Side-chain changes in a minibinder against a bacterial SCP orthologue domain

The target was a bacterial SCP orthologue domain-containing protein.

Target sequence: MLRDAVRALLTELSRRAPGRSVEVRIPPFGAIQCVAGPRHTRGTPPNVVETDPMTWLLVASGRLPWHEAVGAGRVRASGIRTDISEYLPLIDS

Starting minibinder, 92 residues: SLSRLELRKILALVMYVEFFSNEPNLSPTQKAQLEEFEKIFKRKAAEAAGVKNPDDLTMDQALDIFWEMDPKQWDALEKEMNAAQAYYDALQ

Predicted structure:
């Protein structure tokens, strides 16, 4: 259940924002690459977003705003281009 | 794109997760609402999986069964959860 919901929302993010510039990781259930732009080059930090499954559900559904989640340490955003808030929420009302 | 059934299941899961993550700050009425949701969820999961006693399921096991529910099983679960939600909304 939780695995399937996490993966369905990750797939939806990659569909709305296809690309290889940001990696979104929700261990242990999955990871995807998304967002158009230059691929990671050797010698620079990658753009990585990582969070737990429960936080991912809240952020992806719009119940927890992206910037609040990052500011509270609920989502770890590492790199200079990790803000995916323009694609959120992934659930249409 | 997400199917309609997947969307309904995800929204129900989000509601449960939101209650669970706020558990230390829930009012007594909100705690009762969470307990009622968990009872409904375990009972419907037990019915779907042929488990005699819903209390033999953990919530993790019930959630796994929940994702595999067909539309008829899901409609029955959703009807009960909506009735419980309406009851608790009226108390506020």
């Amino acid at each position: 259940m939780l695995r399937d919901a996490v993966r369905a929302l990750l797939t939806e993010l990659s569909r709305r924002a296809p690309g290889r510039s940001v990696e979104v990781r929700i261990p242990p259930f999955g990871a995807i690459q998304c967002v158009a732009g230059p691929r990671h080059t050797r010698g620079t930090p990658p753009n990585v977003v990582e969070t737990d499954p429960m936080t991912w559900l809240l952020v992806a559904s719009g119940r927890l705003p992206w910037h609040e989640a990052v500011g509270a340490g609920r989502v770890r955003a590492s790199g200079i281009r990790t803000d995916i808030s323009e694609y959120l929420p992934l659930i249409d009302s | 794109s997400l199917s309609r059934l997947e969307l309904r299941k995800i929204l129900a899961l989000v509601m449960y997760v939101e209650f669970f993550s706020n558990e230390p700050n829930l009012s007594p009425t909100q705690k009762a609402q969470l307990e009622e949701f968990e009872k409904i969820f375990k009972r419907k999961a037990a019915e779907a999986a042929g488990v005699k006693n819903p209390d033999d399921l953990t919530m993790d096991q019930a959630l796994d069964i929940f994702w595999e529910m067909d539309p008829k099983q899901w409609d029955a679960l959703e009807k009960e959860m909506n009735a419980a939600q309406a009851y608790y909304d009226a108390l506020q």

All structures and binding outcomes described here were predicted by computation, and none was measured in an experiment.

The first step, L13E, underperformed the starting design in silico. Leu13, on the binder's first helix, had rested against the target's Met1 and Leu57, and with glutamate there the binder could not be placed reliably. A charged group is costly to bury among oily side chains, which probably explained the loss. The starting design remained the baseline, the best design so far and the one on which the next mutation was made.

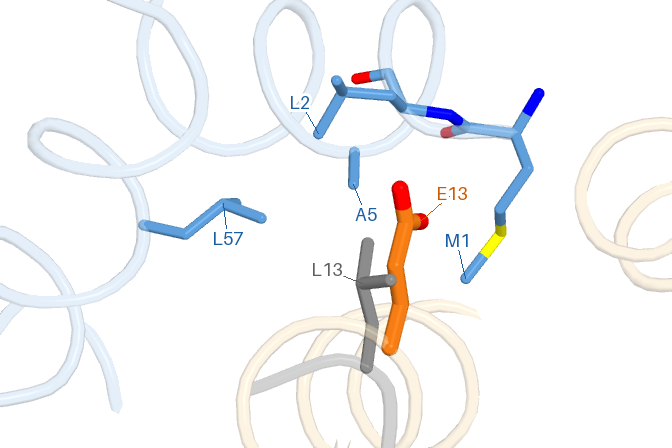
L13E laid onto the earlier pose, with the old side chain in gray, the new one in orange and target residues Met1, Leu2, Ala5 and Leu57 in blue. Each close-up shows one of several predicted models, with close polar atoms joined by dashes; the discussion ignores those that don't recur across predictions.

E18K, further along the same helix, also underperformed. The binder's Glu18 had formed a salt bridge with the target's Arg63 while leaning on Leu58. The variant had no dependable predicted pose, but the likely problem was that lysine replaced an attraction with a pair of positive charges.

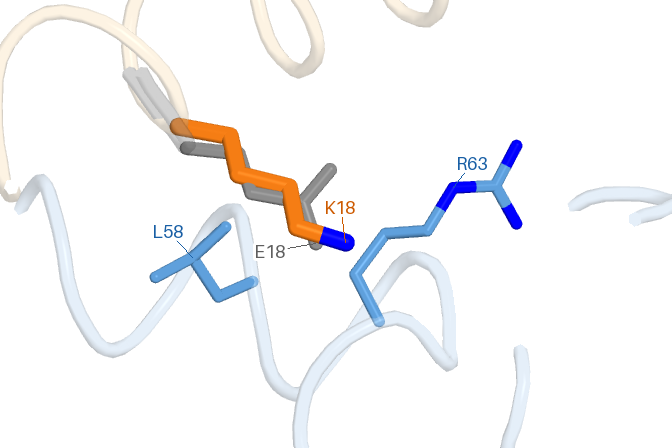
E18K with target residues Leu58 and Arg63.

Next came L13Y, which underperformed the baseline. Tyrosine is uncharged, yet no clear binding arrangement emerged when it took over leucine's place by the target's Met1 and Leu57. Together with the glutamate result, this suggested a preference for a moderately sized side chain without a polar tip.

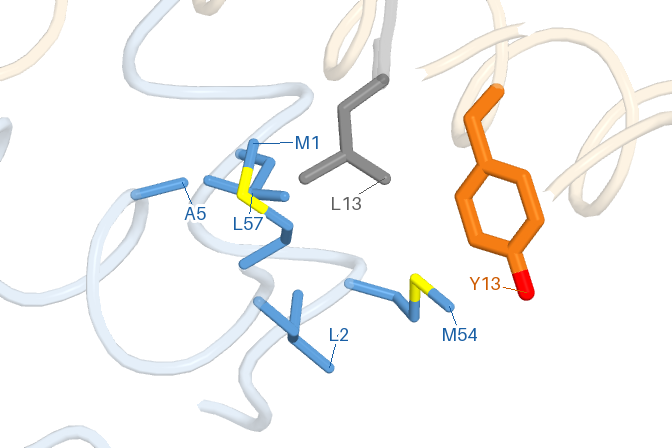
L13Y among target residues Met1, Leu2, Met54 and Leu57.

The fourth step paired F20N with L63V, and the pair underperformed in silico. The binder's Phe20 had covered the target's Met54, while Leu63, on the third helix, had met the target's Met1. Both mutations took away nonpolar surface, and the binder's position became uncertain. Either or both could have been responsible.

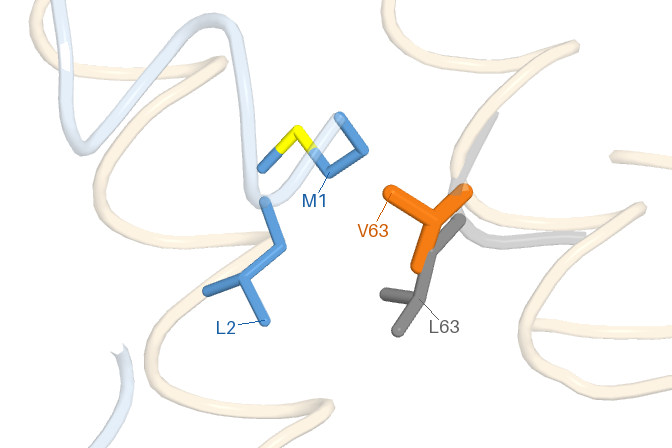
L63V laid onto the earlier pose, beside target residues Met1 and Leu2.

With W67H, the design again underperformed. Trp67, on the binder's third helix, had lain across the target's Met1, Asp4 and Ala5 and made a hydrogen bond to Asp4. Histidine can form hydrogen bonds too, but the variant lacked a convincing pose, perhaps because the smaller ring could not cover the same patch.

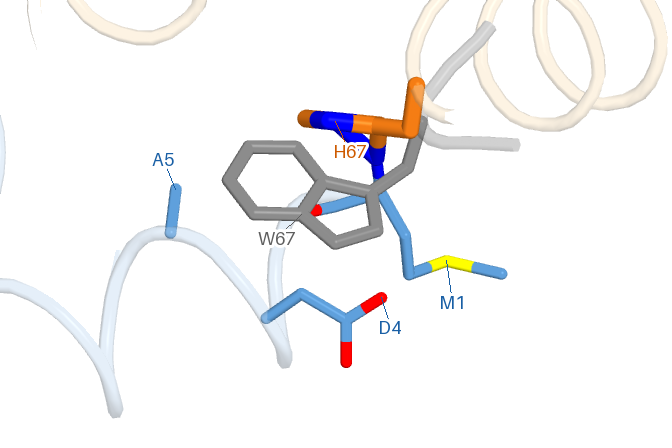
W67H with target residues Met1, Asp4 and Ala5.

L7T outperformed the baseline in silico and was carried forward. Leu7, early in the binder's first helix, had pressed against the target's Ile91, whereas threonine only grazed Ile91 and Asp92. Elsewhere, the binder's Leu2 gained a backbone hydrogen bond to the target's Glu12. The smaller side chain may have let the binder's N-terminal end settle more favorably, at the price of some direct contact.

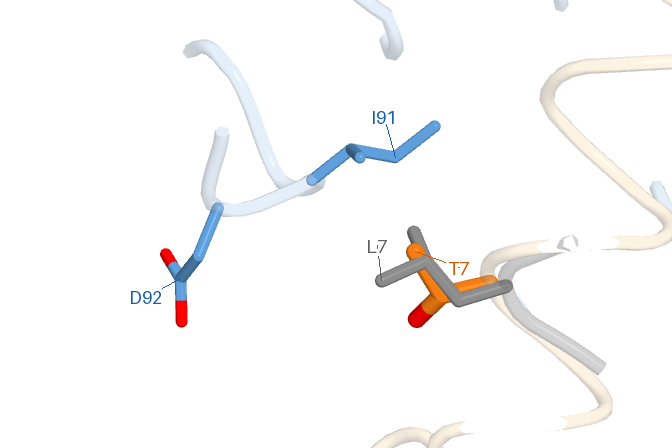
L7T next to target residues Ile91 and Asp92.

Made on this new baseline, W67Y underperformed. The binder's Trp67 had still covered the target's Met1, Asp4 and Ala5, though now without the hydrogen bond. Tyrosine kept an aromatic ring but gave no trustworthy placement, which hinted that the breadth of tryptophan's fused rings mattered.

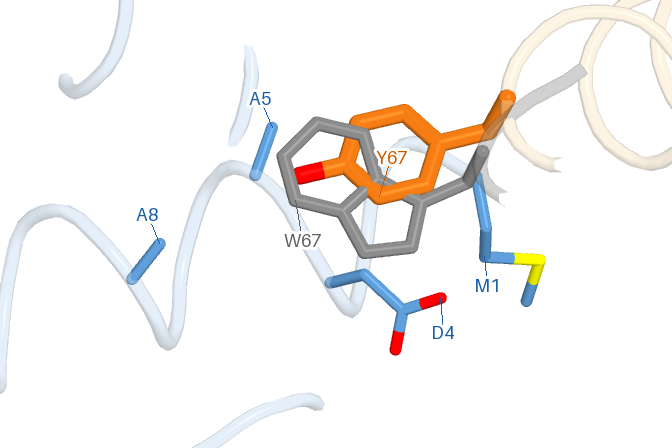
W67Y with target residues Met1, Asp4, Ala5 and Ala8.

The eighth step combined L2V and L11V and underperformed in silico. In the binder's opening loop, Leu2 had touched the target's Ala8 and Glu12. Valine kept the Glu12 contact but lost Ala8 and the backbone hydrogen bond. On the first helix, Leu11 had sat against the target's Ile91, which Val11 scarcely reached. Valine's shorter reach plausibly thinned the interface at both sites, although their effects could not be separated.

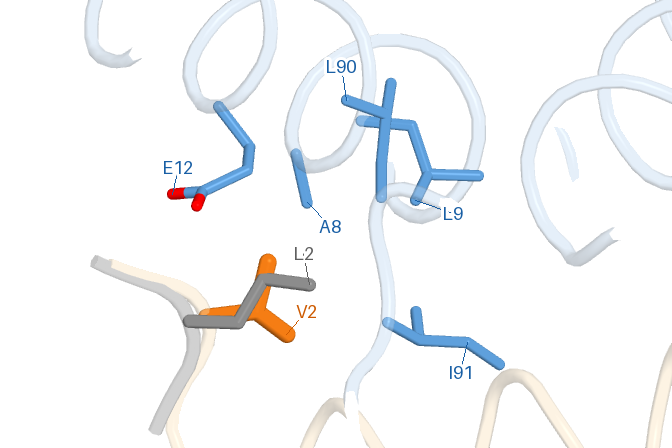
L2V near target residues Ala8, Leu9, Glu12, Leu90 and Ile91.

I10Q underperformed by a wide margin. From the binder's first helix, Ile10 had nestled among the target's Ala5, Leu9 and Ile91, spanning a helix and a loop. The glutamine variant could not be positioned with confidence. Its amide would probably have given up water in this nonpolar spot without finding hydrogen-bond partners in return.

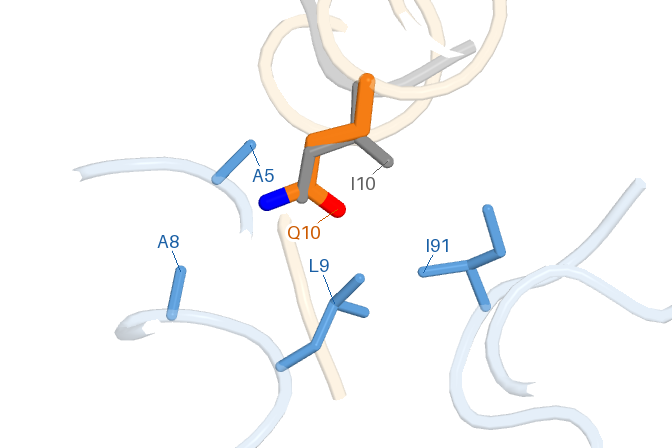
I10Q among target residues Ala5, Ala8, Leu9 and Ile91.

W67K likewise underperformed heavily in silico. In place of the flat ring system that had lain over the target's Met1, Asp4 and Ala5, the binder now had a thin, flexible, charged chain, and its pose was unresolved. Any attraction between lysine and Asp4 apparently could not make up for the lost packing.

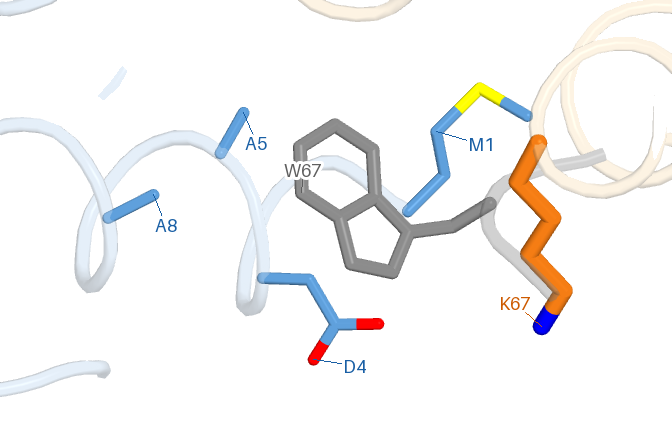
W67K with target residues Met1, Asp4, Ala5 and Ala8.

Together, E18Y and W67Y greatly underperformed the baseline. The pair removed both the binder's salt bridge to the target's Arg63 and its tryptophan cover over the target's N-terminal residues, leaving no reliable model of the complex. W67Y alone had cost less on the same baseline, so giving up Glu18 probably added to the damage.

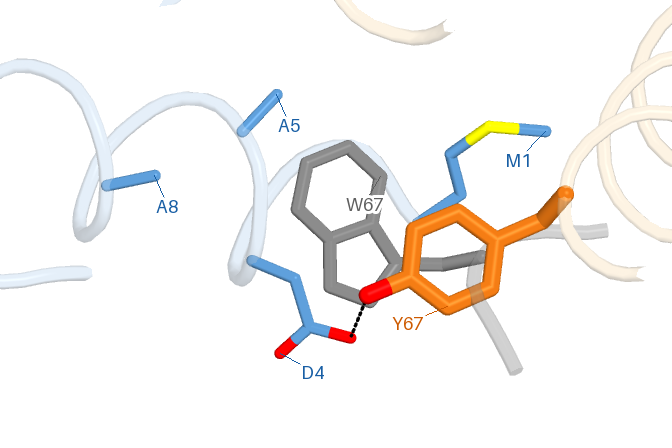
W67Y, from the paired mutation, with target residues Met1, Asp4, Ala5 and Ala8.

In the twelfth step, I10W underperformed severely. Tryptophan is hydrophobic but much bulkier than the isoleucine that had fitted between the target's Ala5, Leu9 and Ile91, and no well-defined pose resulted. Read alongside I10Q, this suggested that the site was selective for size as well as for nonpolar character.

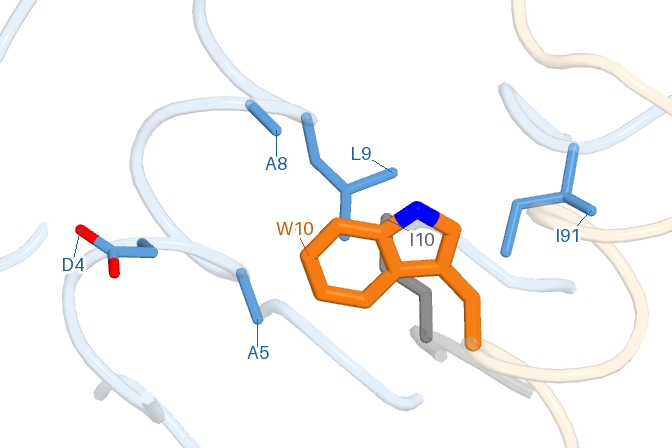
I10W among target residues Asp4, Ala5, Ala8, Leu9 and Ile91.

W67H was then tried on the baseline carrying Thr7, and it underperformed in silico as it had before. Without tryptophan against the target's Met1, Asp4 and Ala5, the binder's placement was again doubtful. Histidine, tyrosine and lysine all offer less flat surface than tryptophan, a plausible common cause of their results.

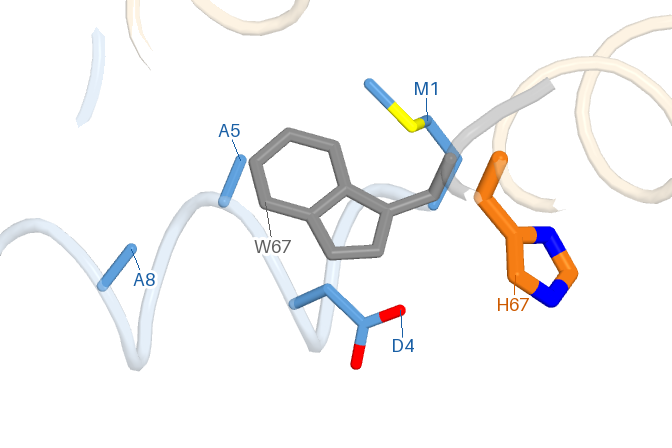
W67H in the Thr7 design, with target residues Met1, Asp4, Ala5 and Ala8.

The combination of L13Y and D64A underperformed too. In this baseline, the binder's Leu13 had contacted the target's Met1, Leu2 and Leu57, and Asp64 on the third helix had hydrogen-bonded to the backbone of the target's Met1. Alanine's side chain cannot make that bond, and the variant found no firm pose. Since L13Y had already fared poorly alone, the step revealed little about Asp64 itself.

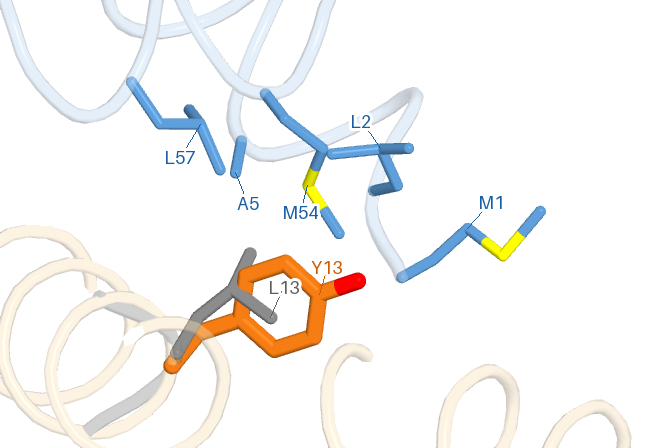
L13Y, from the paired mutation, with target residues Met1, Leu2, Met54 and Leu57.

The fifteenth step brought in L11R and F20K, which together outperformed the baseline by a large margin in silico. Where the binder's Leu11 had leaned on the target's Ile91, Arg11 made a hydrogen bond to the backbone of Asp92. Arginine's length and donor groups suit the exposed backbone of a loop. Lys20 stayed against the target's Met54, as phenylalanine had, presumably using the hydrocarbon part of its chain.

Contacts also appeared elsewhere. The binder's Val17 reached the target's Leu2, its Ser21 met the target's Met54, and its Asp60 formed a backbone-to-backbone hydrogen bond with the target's Met1. These suggested a better seating of the whole binder, though neither mutation could be credited alone. Both were carried forward.

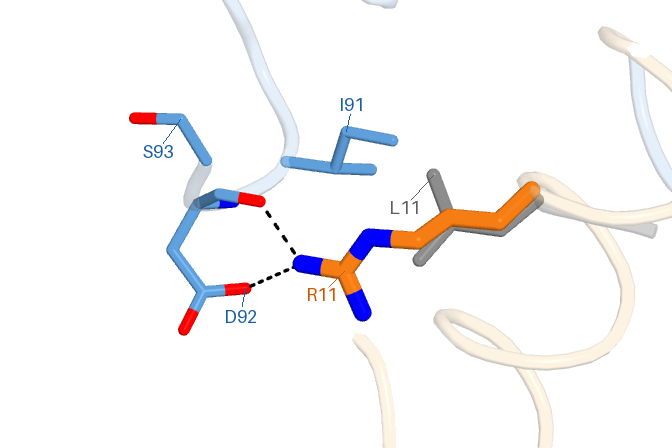
L11R beside target residues Ile91, Asp92 and Ser93.

R11H roughly matched the new baseline in silico. Histidine preserved the hydrogen bond to the backbone of the target's Asp92 and added contact with Ile91 and Ser93. The tie was consistent with that bond mattering more than arginine's full positive charge. The baseline kept Arg11.

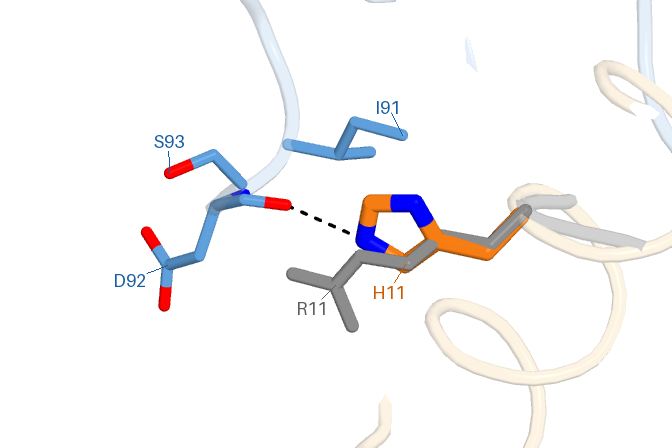
R11H beside target residues Ile91, Asp92 and Ser93.

After that, L2R sharply underperformed. The binder's Leu2 had lain against the target's Ala8 and Glu12, with a backbone hydrogen bond to the latter. Arginine made no lasting contact, even though its charge complemented that glutamate. The binder's Ser1, Val17 and Ser21 also lost their respective contacts with the target's Arg15, Leu2 and Met54, while its Ile10 picked up the target's Ala5 and its Glu18 the target's Leu58. Such scattered changes implied that the leucine had helped hold the binder in register.

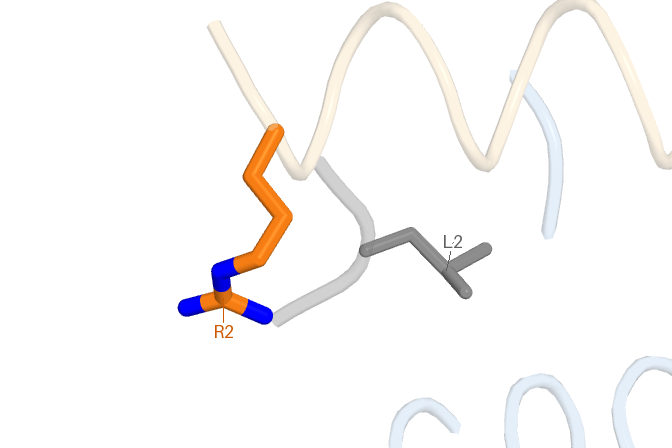
L2R with the old binder laid onto the new pose and no target residue close enough to draw.

W74M outperformed the baseline in silico and was kept. Position 74 lay on the binder's fourth helix, where neither tryptophan nor methionine had any consistent contact with the target. The contacts therefore did not explain the gain, although an effect on the binder's internal packing was possible.

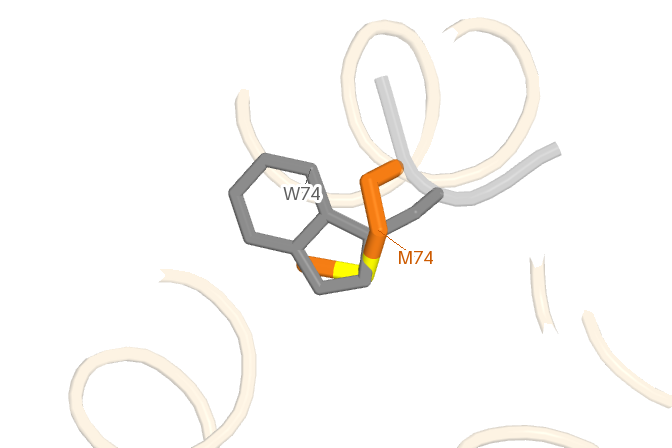
W74M, with no target residue near enough to be shown.

With S1Q, the design performed about level with the baseline. Serine and glutamine at the binder's N-terminus both rested against the target's Arg15, suggesting that this loop position had room for either polar side chain. The binder's Asp64 also ceased to sit near the like-charged Asp4 of the target, without any clear net benefit. Ser1 stayed.

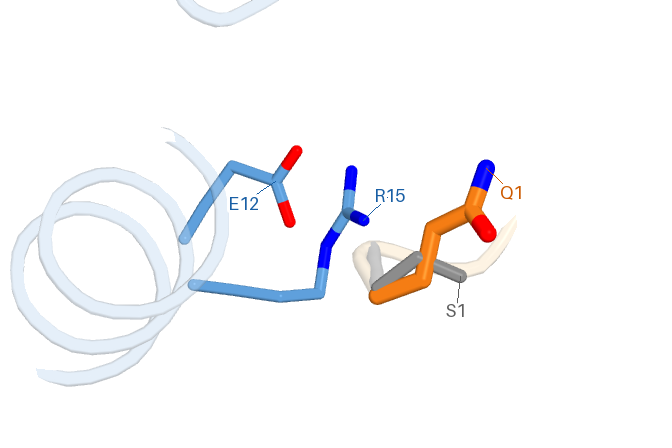
S1Q with target residues Glu12 and Arg15.

The best design overall carried L7T, L11R, F20K and W74M. It far outperformed the starting design in silico, and its interface was predicted with confidence.

Final sequence: SLSRLETRKIRALVMYVEFKSNEPNLSPTQKAQLEEFEKIFKRKAAEAAGVKNPDDLTMDQALDIFWEMDPKQMDALEKEMNAAQAYYDALQ

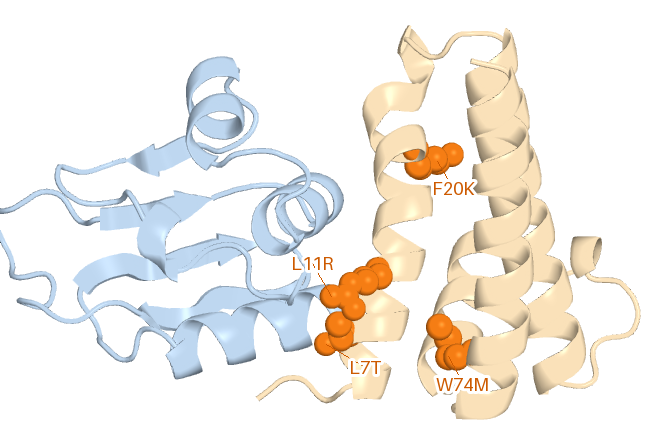
The whole final complex, with the target in pale blue, the binder in pale orange and the side chains that differ from the start as orange spheres.

Against this target, the predictions favored a first helix with moderately sized aliphatic side chains at the center of the interface. The binder's Ile10 fitted against the target's Leu9 and Ile91, and its Leu13 against the target's Leu2 and Leu57. The binder's Val14 and Val17 continued that surface, though neither was varied. Around this core, the preferred binder residues were leucine at position 2 for the target's Ala8 and Glu12, glutamate at 18 for its Arg63, and tryptophan at 67 for its Asp4, Ala5 and Ala8. The binder's Asp60, Leu63 and Asp64 gathered around the target's Met1, but their individual contributions were not isolated.

Toward the edges, the predictions favored a small threonine at binder position 7, and a side chain at 11 that could hydrogen-bond to the backbone of the target's Asp92, in company with lysine at 20. Methionine was preferred to tryptophan at 74, away from the interface. The changes to avoid, as modelled, were polar or bulky aromatic residues at 10 and 13, a positive charge at 18, arginine at 2, and smaller substitutes for Trp67.